Mutating a nanobody against a DUF3427 protein

The target, a DUF3427 domain-containing protein from Peribacillus simplex: MANYRTTHSSFRGSTLQNEIGGAHYFLFIDLHKEADIDENINYKDKFISQKQFQWESPNNTKVDSDRGRDLTQNEAYGKTIHLFVRKYKTVNNVTQRYTYIGSANALSYQNEKPIEIQYLLENKMPMDLYQEFEPEKAVF

The starting nanobody, numbered sequentially like the target: QVQLVESGGGLVRTGGSLRLSCAASGSTGSIYYFKWYRQAPGLQREWIATIQRDQPNTYASSVEGRFTGSRENEETVYLYLNNLEPEDTAVYYCEVYDTRADEVYWGQGTQVTVSS

In silico complex, binder last:
């Protein structure tokens, strides 16, 4: 019997969790990255539309690896990608809860180490939720 | 408002072949992908193929080598089912993603029955 082994990786305001050999990947994303307000302009983790989310894998992930294949070709390998999102990690020193967006399937990808992946949500976000999470415009 | 019509299902004997089609109307040049799924009675829906412009087709391991997808044009794809087995019996569904509407659409499905 396989052991219950869970891995997790935290990077650039994301946490990736999965059971080794399991069918489920859990992505926890902080859209506003804590290091600097202006860094959000340069981060690639963002909603493109009510149904499309762009995300970068851990820095050491190769496309031709178990993790890379599962993240970029999840349907082909029978994997479910679960998306949990919050805008801010903390507000007034209170850790914020994640909102479960739903499951998603890989739409396309490019590069590696990290891989930039476009995910298509199974369910379209309500407009008010999307407006809360959509990227803010740059300010000069 | 994309409308999908699957067709080409039917009854065939083991070892036989079918060609399924999926025709998507009401969209001009905005369909990103066509996907094929199937669902046998009492089972979860299973992804079987993805056909998209400018990328190689992908297939589930359960059908790779036996099923082949092709794109007729911007609005129509085929799925060629070869060397069919009774385990391939299912309703086959087409799914499209339309980038203009930012919506996913499904057809009504077409029944494939493989007799022994």

The site spans target strands bearing S49, L107, Y109 and L120, helical residues T72, E75 and A76, and loop residues Q50, K51, Q73 and K124. Every structure and effect here is predicted, and none comes from a binding measurement. Each variant is compared with the parent sequence, the best design so far.

What follows from Y to L at position 97, in CDR3? The mutation is predicted to diminish binding greatly. The tyrosine rests against target L107 and L120, whereas the variant has no reliable placement. Leucine is also hydrophobic, so the ring's breadth and reach probably matter.

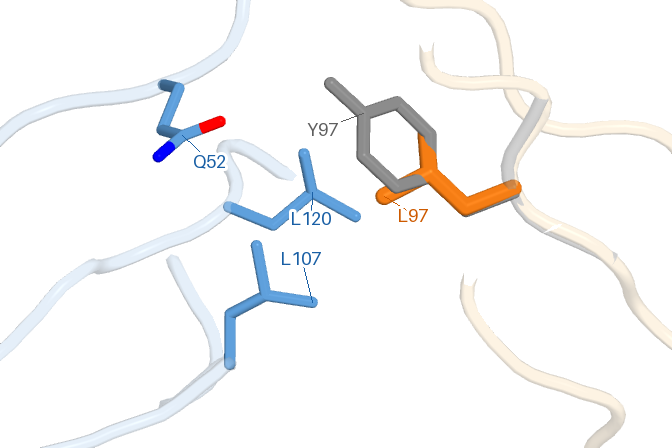
Y to L at position 97, overlaid on the parent's pose near target Q52, L107 and L120, with the old side chain gray, the new orange and target residues blue. Each close-up shows one of several predicted models, with close polar atoms joined by dashes; the text counts only contacts that most of the models share.

How does Y to H at both positions 33 and 97 fare? Predicted affinity is much lower. Both tyrosines, the first in CDR1, cover target L107 and L120, and the variant finds no dependable pose. Smaller, more polar rings may suit these leucines poorly.

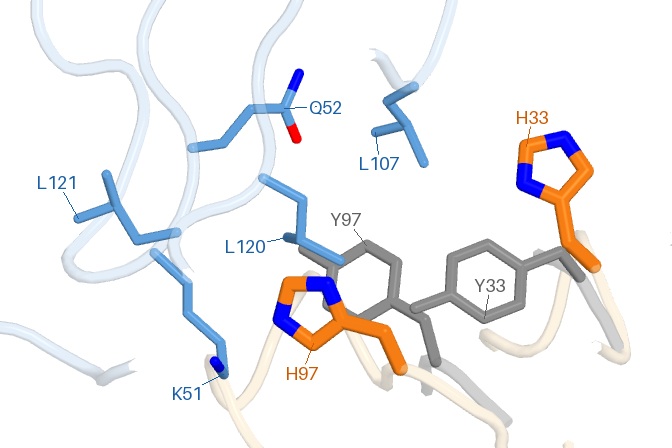
Y to H at positions 33 and 97, overlaid near target L107 and L120.

What about Y to R at positions 32 and 33, Y to K at 97 and A to T at 101? This set is predicted to impair binding severely. The three tyrosines contact target L107, and the alanine's backbone hydrogen-bonds to target K124. No convincing complex remains, plausibly because three positive charges now face a hydrophobic patch.

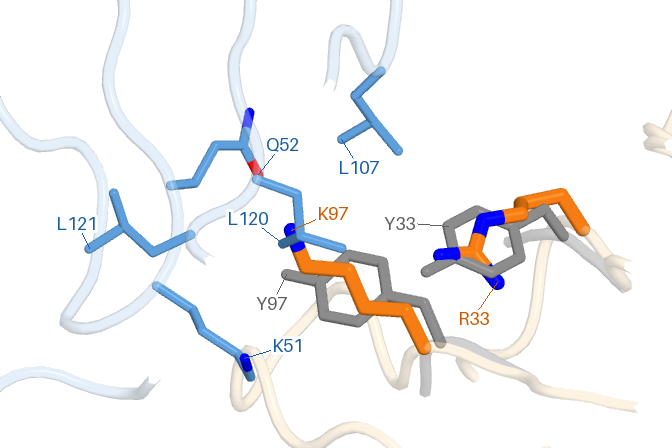
Y to R at position 33 and Y to K at 97, overlaid near target K51, L107 and L120.

What does K to R at position 35, in CDR1, do? It is predicted to weaken binding sharply. The lysine forms a salt bridge with target E75, while the variant's placement is uncertain. Arginine keeps the charge, so its bulkier tip may fit badly in this parent sequence.

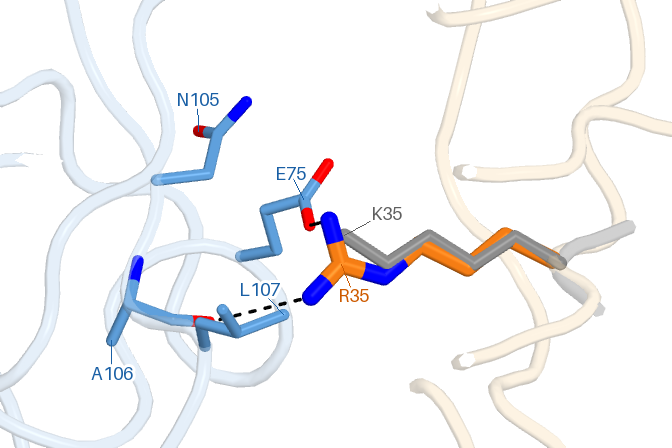
K to R at position 35, near target E75, N105 and L107.

How do Q to R at position 52, in CDR2, and D to S at 98, in CDR3, perform? Together they are predicted to boost binding, and the variant becomes the parent sequence. The glutamine only grazes target L107, whereas arginine brushes T72, Q73 and L107 through Y109. Position 98 has no stable contact either way.

Nearby, binder Q55 now lies against target Y109 and hydrogen-bonds to its backbone, and binder T58 meets target Q73. Binder Y32, Y33 and D102 lose contact with target L107, L120 and the K51 backbone, respectively. A better-seated CDR2 may explain the gain, but neither mutation can be credited alone.

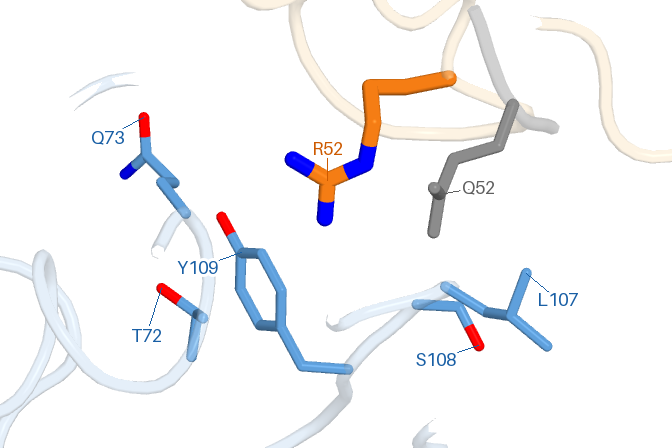
Q to R at position 52, with the old binder overlaid on the new pose, near target T72, Q73 and Y109.

What comes of Y to S at position 33, R to L at 52, Y to W at 59 and Y to R at 97? The combination is predicted to be very harmful. It removes both rings from target L107 and alters light contacts, including binder Y59's with target A76. Lost hydrophobic cover may be why no credible pose emerges.

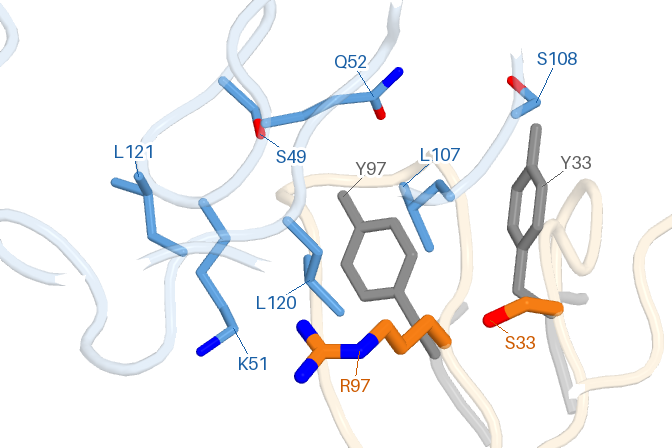
Y to S at position 33 and Y to R at 97, overlaid near target L107 and L120.

And Y to W at position 33, K to R at 35, R to E at 52 and T to V at 58? Predicted affinity is far lower. The original residues touch target L107, E75 and Q73, but the variant cannot be placed with confidence. A larger ring, a bulkier cation or the charge reversal could each contribute.

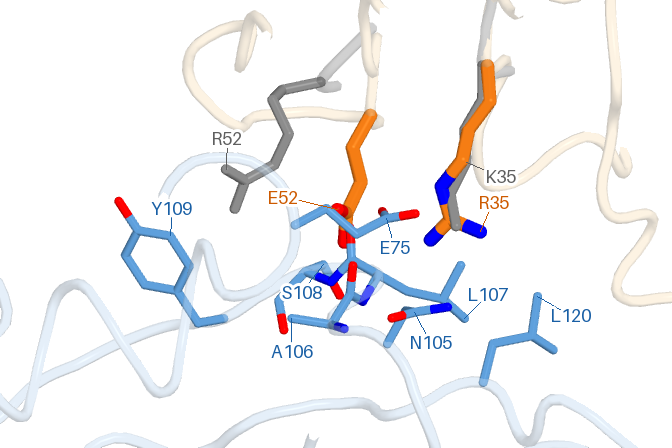
K to R at position 35 and R to E at 52, overlaid near target E75, L107 and Y109.

What is the effect of R to S at position 52, Q to Y at 55, D to Q at 102 and E to Y at 103? They are predicted to diminish binding markedly. In CDR3, D102 hydrogen-bonds to target S49 and the Q50 backbone, and E103 pairs with target K124. Removing both acids, along with the glutamine that holds target Y109, probably disturbs two anchors, and the pose is unresolved.

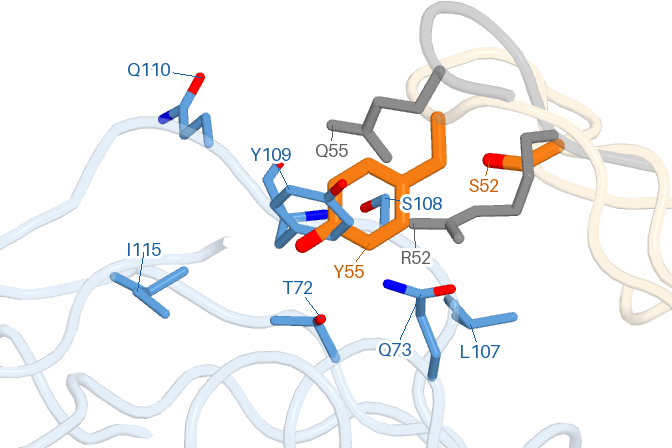
R to S at position 52 and Q to Y at 55, overlaid near target Q73, L107 and Y109.

How about R to S at position 52, Q to Y at 55, Y to L at 59 and Y to D at 97? This variant is predicted to impair binding heavily. It has no trustworthy pose. Trading the ring on target L107 and L120 for a short acid is a likely cause, though the CDR2 mutations may share responsibility.

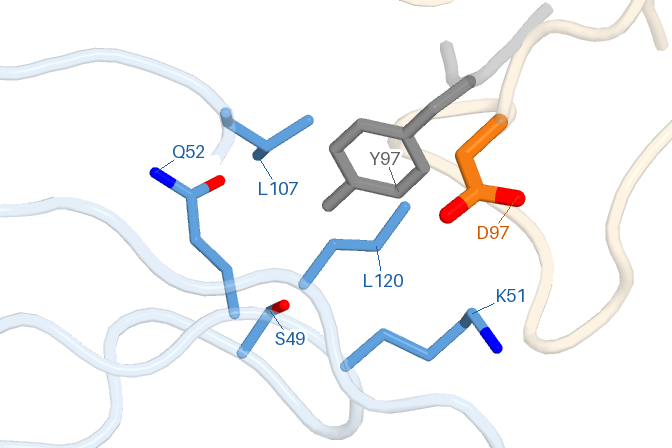
Y to D at position 97, overlaid near target K51, L107 and L120.

What does T to L at position 58 do alone? Predicted affinity is lower. Leucine sits against target Q73, as threonine does. Binder Y32 and Y33 regain target L107 and L120, but binder Q55 stops packing against target Y109, which may outweigh those gains.

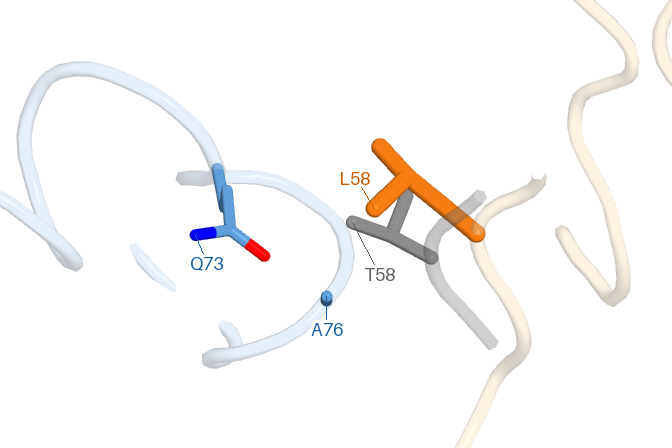
T to L at position 58, near target Q73 and A76.

What results from T to G at position 28, in CDR1, and A to L at 101? The pair is predicted to weaken binding. Position 28 stays out of steady contact, and either residue at 101 scarcely reaches target K124. Binder Y32, Y33 and V104 recover contacts, but Q55 and T58 release target Y109 and Q73, suggesting an indirect cost to CDR2.

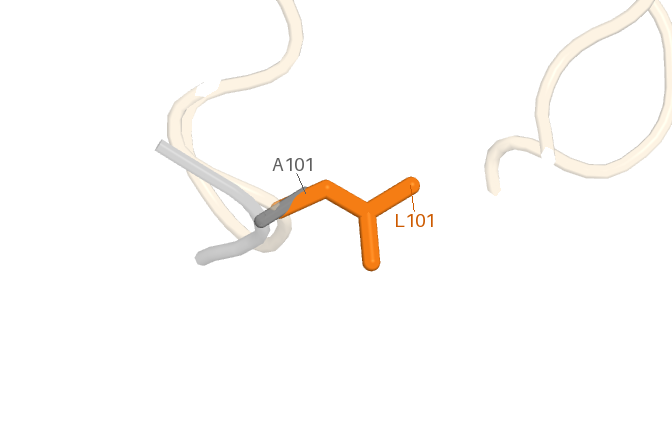
A to L at position 101, with no target residue close enough to draw.

How do T to L at position 58 and A to L at 101 fare together? They are predicted to be harmful. Position 58 still meets target Q73, and 101 still skims target K124. Binder Y32 and Y33 gain contacts with the target leucines, so the contacts leave the decline unexplained.

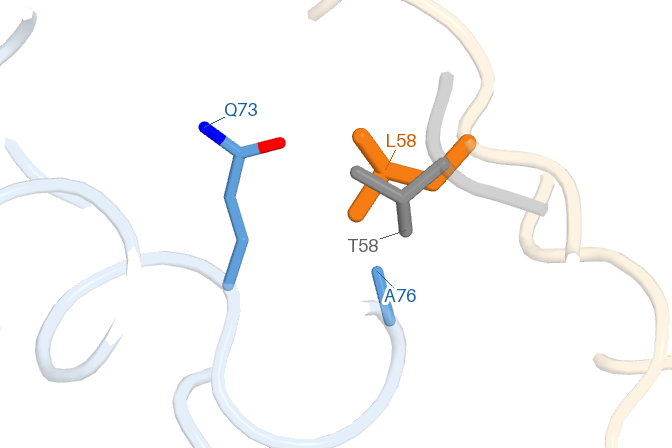
T to L at position 58 in the double variant, near target Q73 and A76.

What happens with N to D at position 57, T to L at 58, A to L at 101 and E to D at 103? This set is predicted to improve binding, and all four mutations enter the parent sequence. Position 57, in CDR2, has no steady contact before or after, and the leucines behave as in the previous variant. The shorter acid at 103 gives up the salt bridge and only brushes target K51 and K124.

Binder Y97 gains target Q52, while binder Y32 and Y33 again reach the target leucines. Only the two aspartates distinguish this variant from the previous one, so one or both apparently make the difference, by a route the contacts do not reveal.

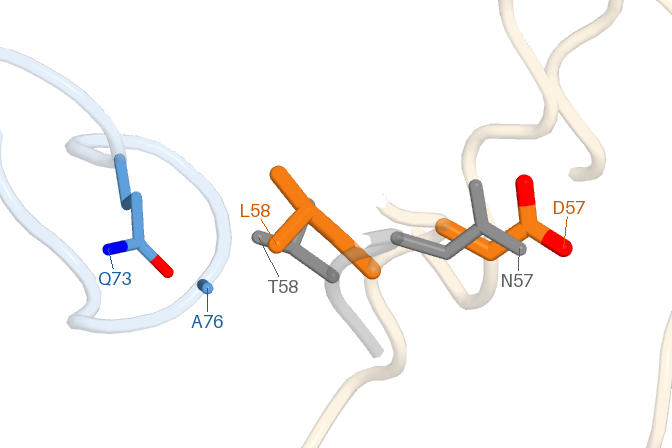
N to D at position 57 and T to L at 58, near target Q73 and A76.

What does D to Q at position 103 bring? Predicted affinity is much lower. The aspartate only lightly touches target K51 and K124, yet the glutamine variant has no reliable pose. Negative charge beside these lysines probably matters even without close contact.

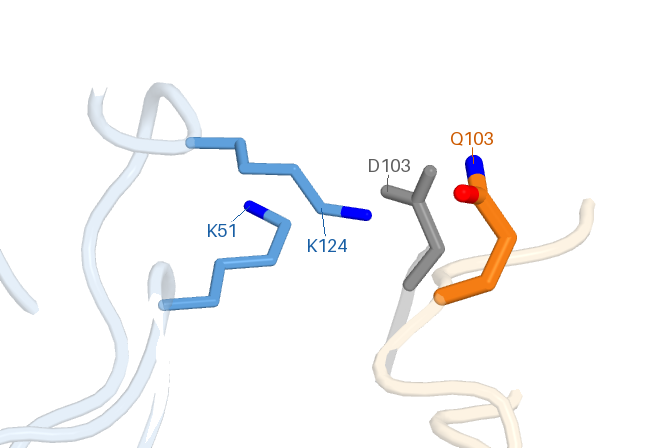
D to Q at position 103, near target K51 and K124.

How does K to R at position 35 fare in the current parent sequence? It is predicted to strengthen binding and is kept. Arginine preserves the salt bridge with target E75, whose hydrogen-bond partner switches from binder Y37 to T50. Binder R52 bonds to the target T72 backbone and L58 reaches target A76, while Y32 and Y33 lose target L107 and L120, respectively. Since this mutation was predicted to be harmful earlier, the intervening changes presumably allow a seating that accommodates it.

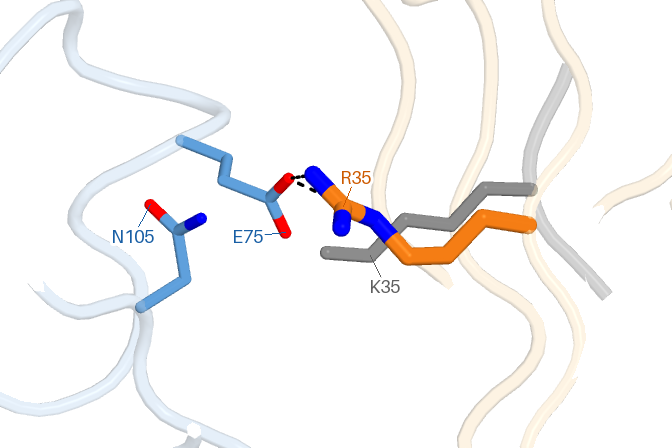
K to R at position 35, near target E75 and N105.

This variant is the best overall, with a confidently modelled interface and far higher predicted affinity than the start: QVQLVESGGGLVRTGGSLRLSCAASGSTGSIYYFRWYRQAPGLQREWIATIRRDQPDLYASSVEGRFTGSRENEETVYLYLNNLEPEDTAVYYCEVYSTRLDDVYWGQGTQVTVSS

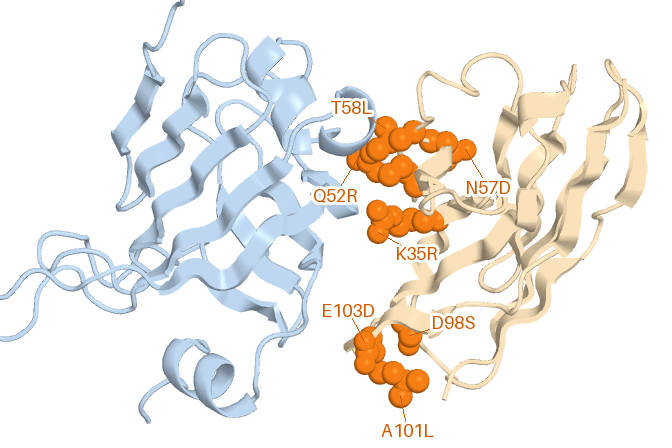
The final complex, with the target pale blue, the binder pale orange and side chains that differ from the start as orange spheres.

The predictions favor tyrosine at binder position 97, covering target L107 and L120 and hydrogen-bonding to target Q52, with binder Y33 also on L107. Target E75 wants a positive partner at position 35, supported by binder W47 and T50. Arginine is favored there only in the later background.

In CDR2, the models favor R52 and Q55 bonding to the target backbone at T72, L107 and Y109. Binder L58 covers target Q73 and A76, but is favored only in combination. In CDR3, they favor D102 bonding to target S49 and Q50, and an acid at 103, which in the final model forms a salt bridge with target K124.

They argue against replacing Y97 with smaller or charged side chains, neutralizing position 103, or chasing extra contacts through Y32 and Y33, which do not track predicted affinity.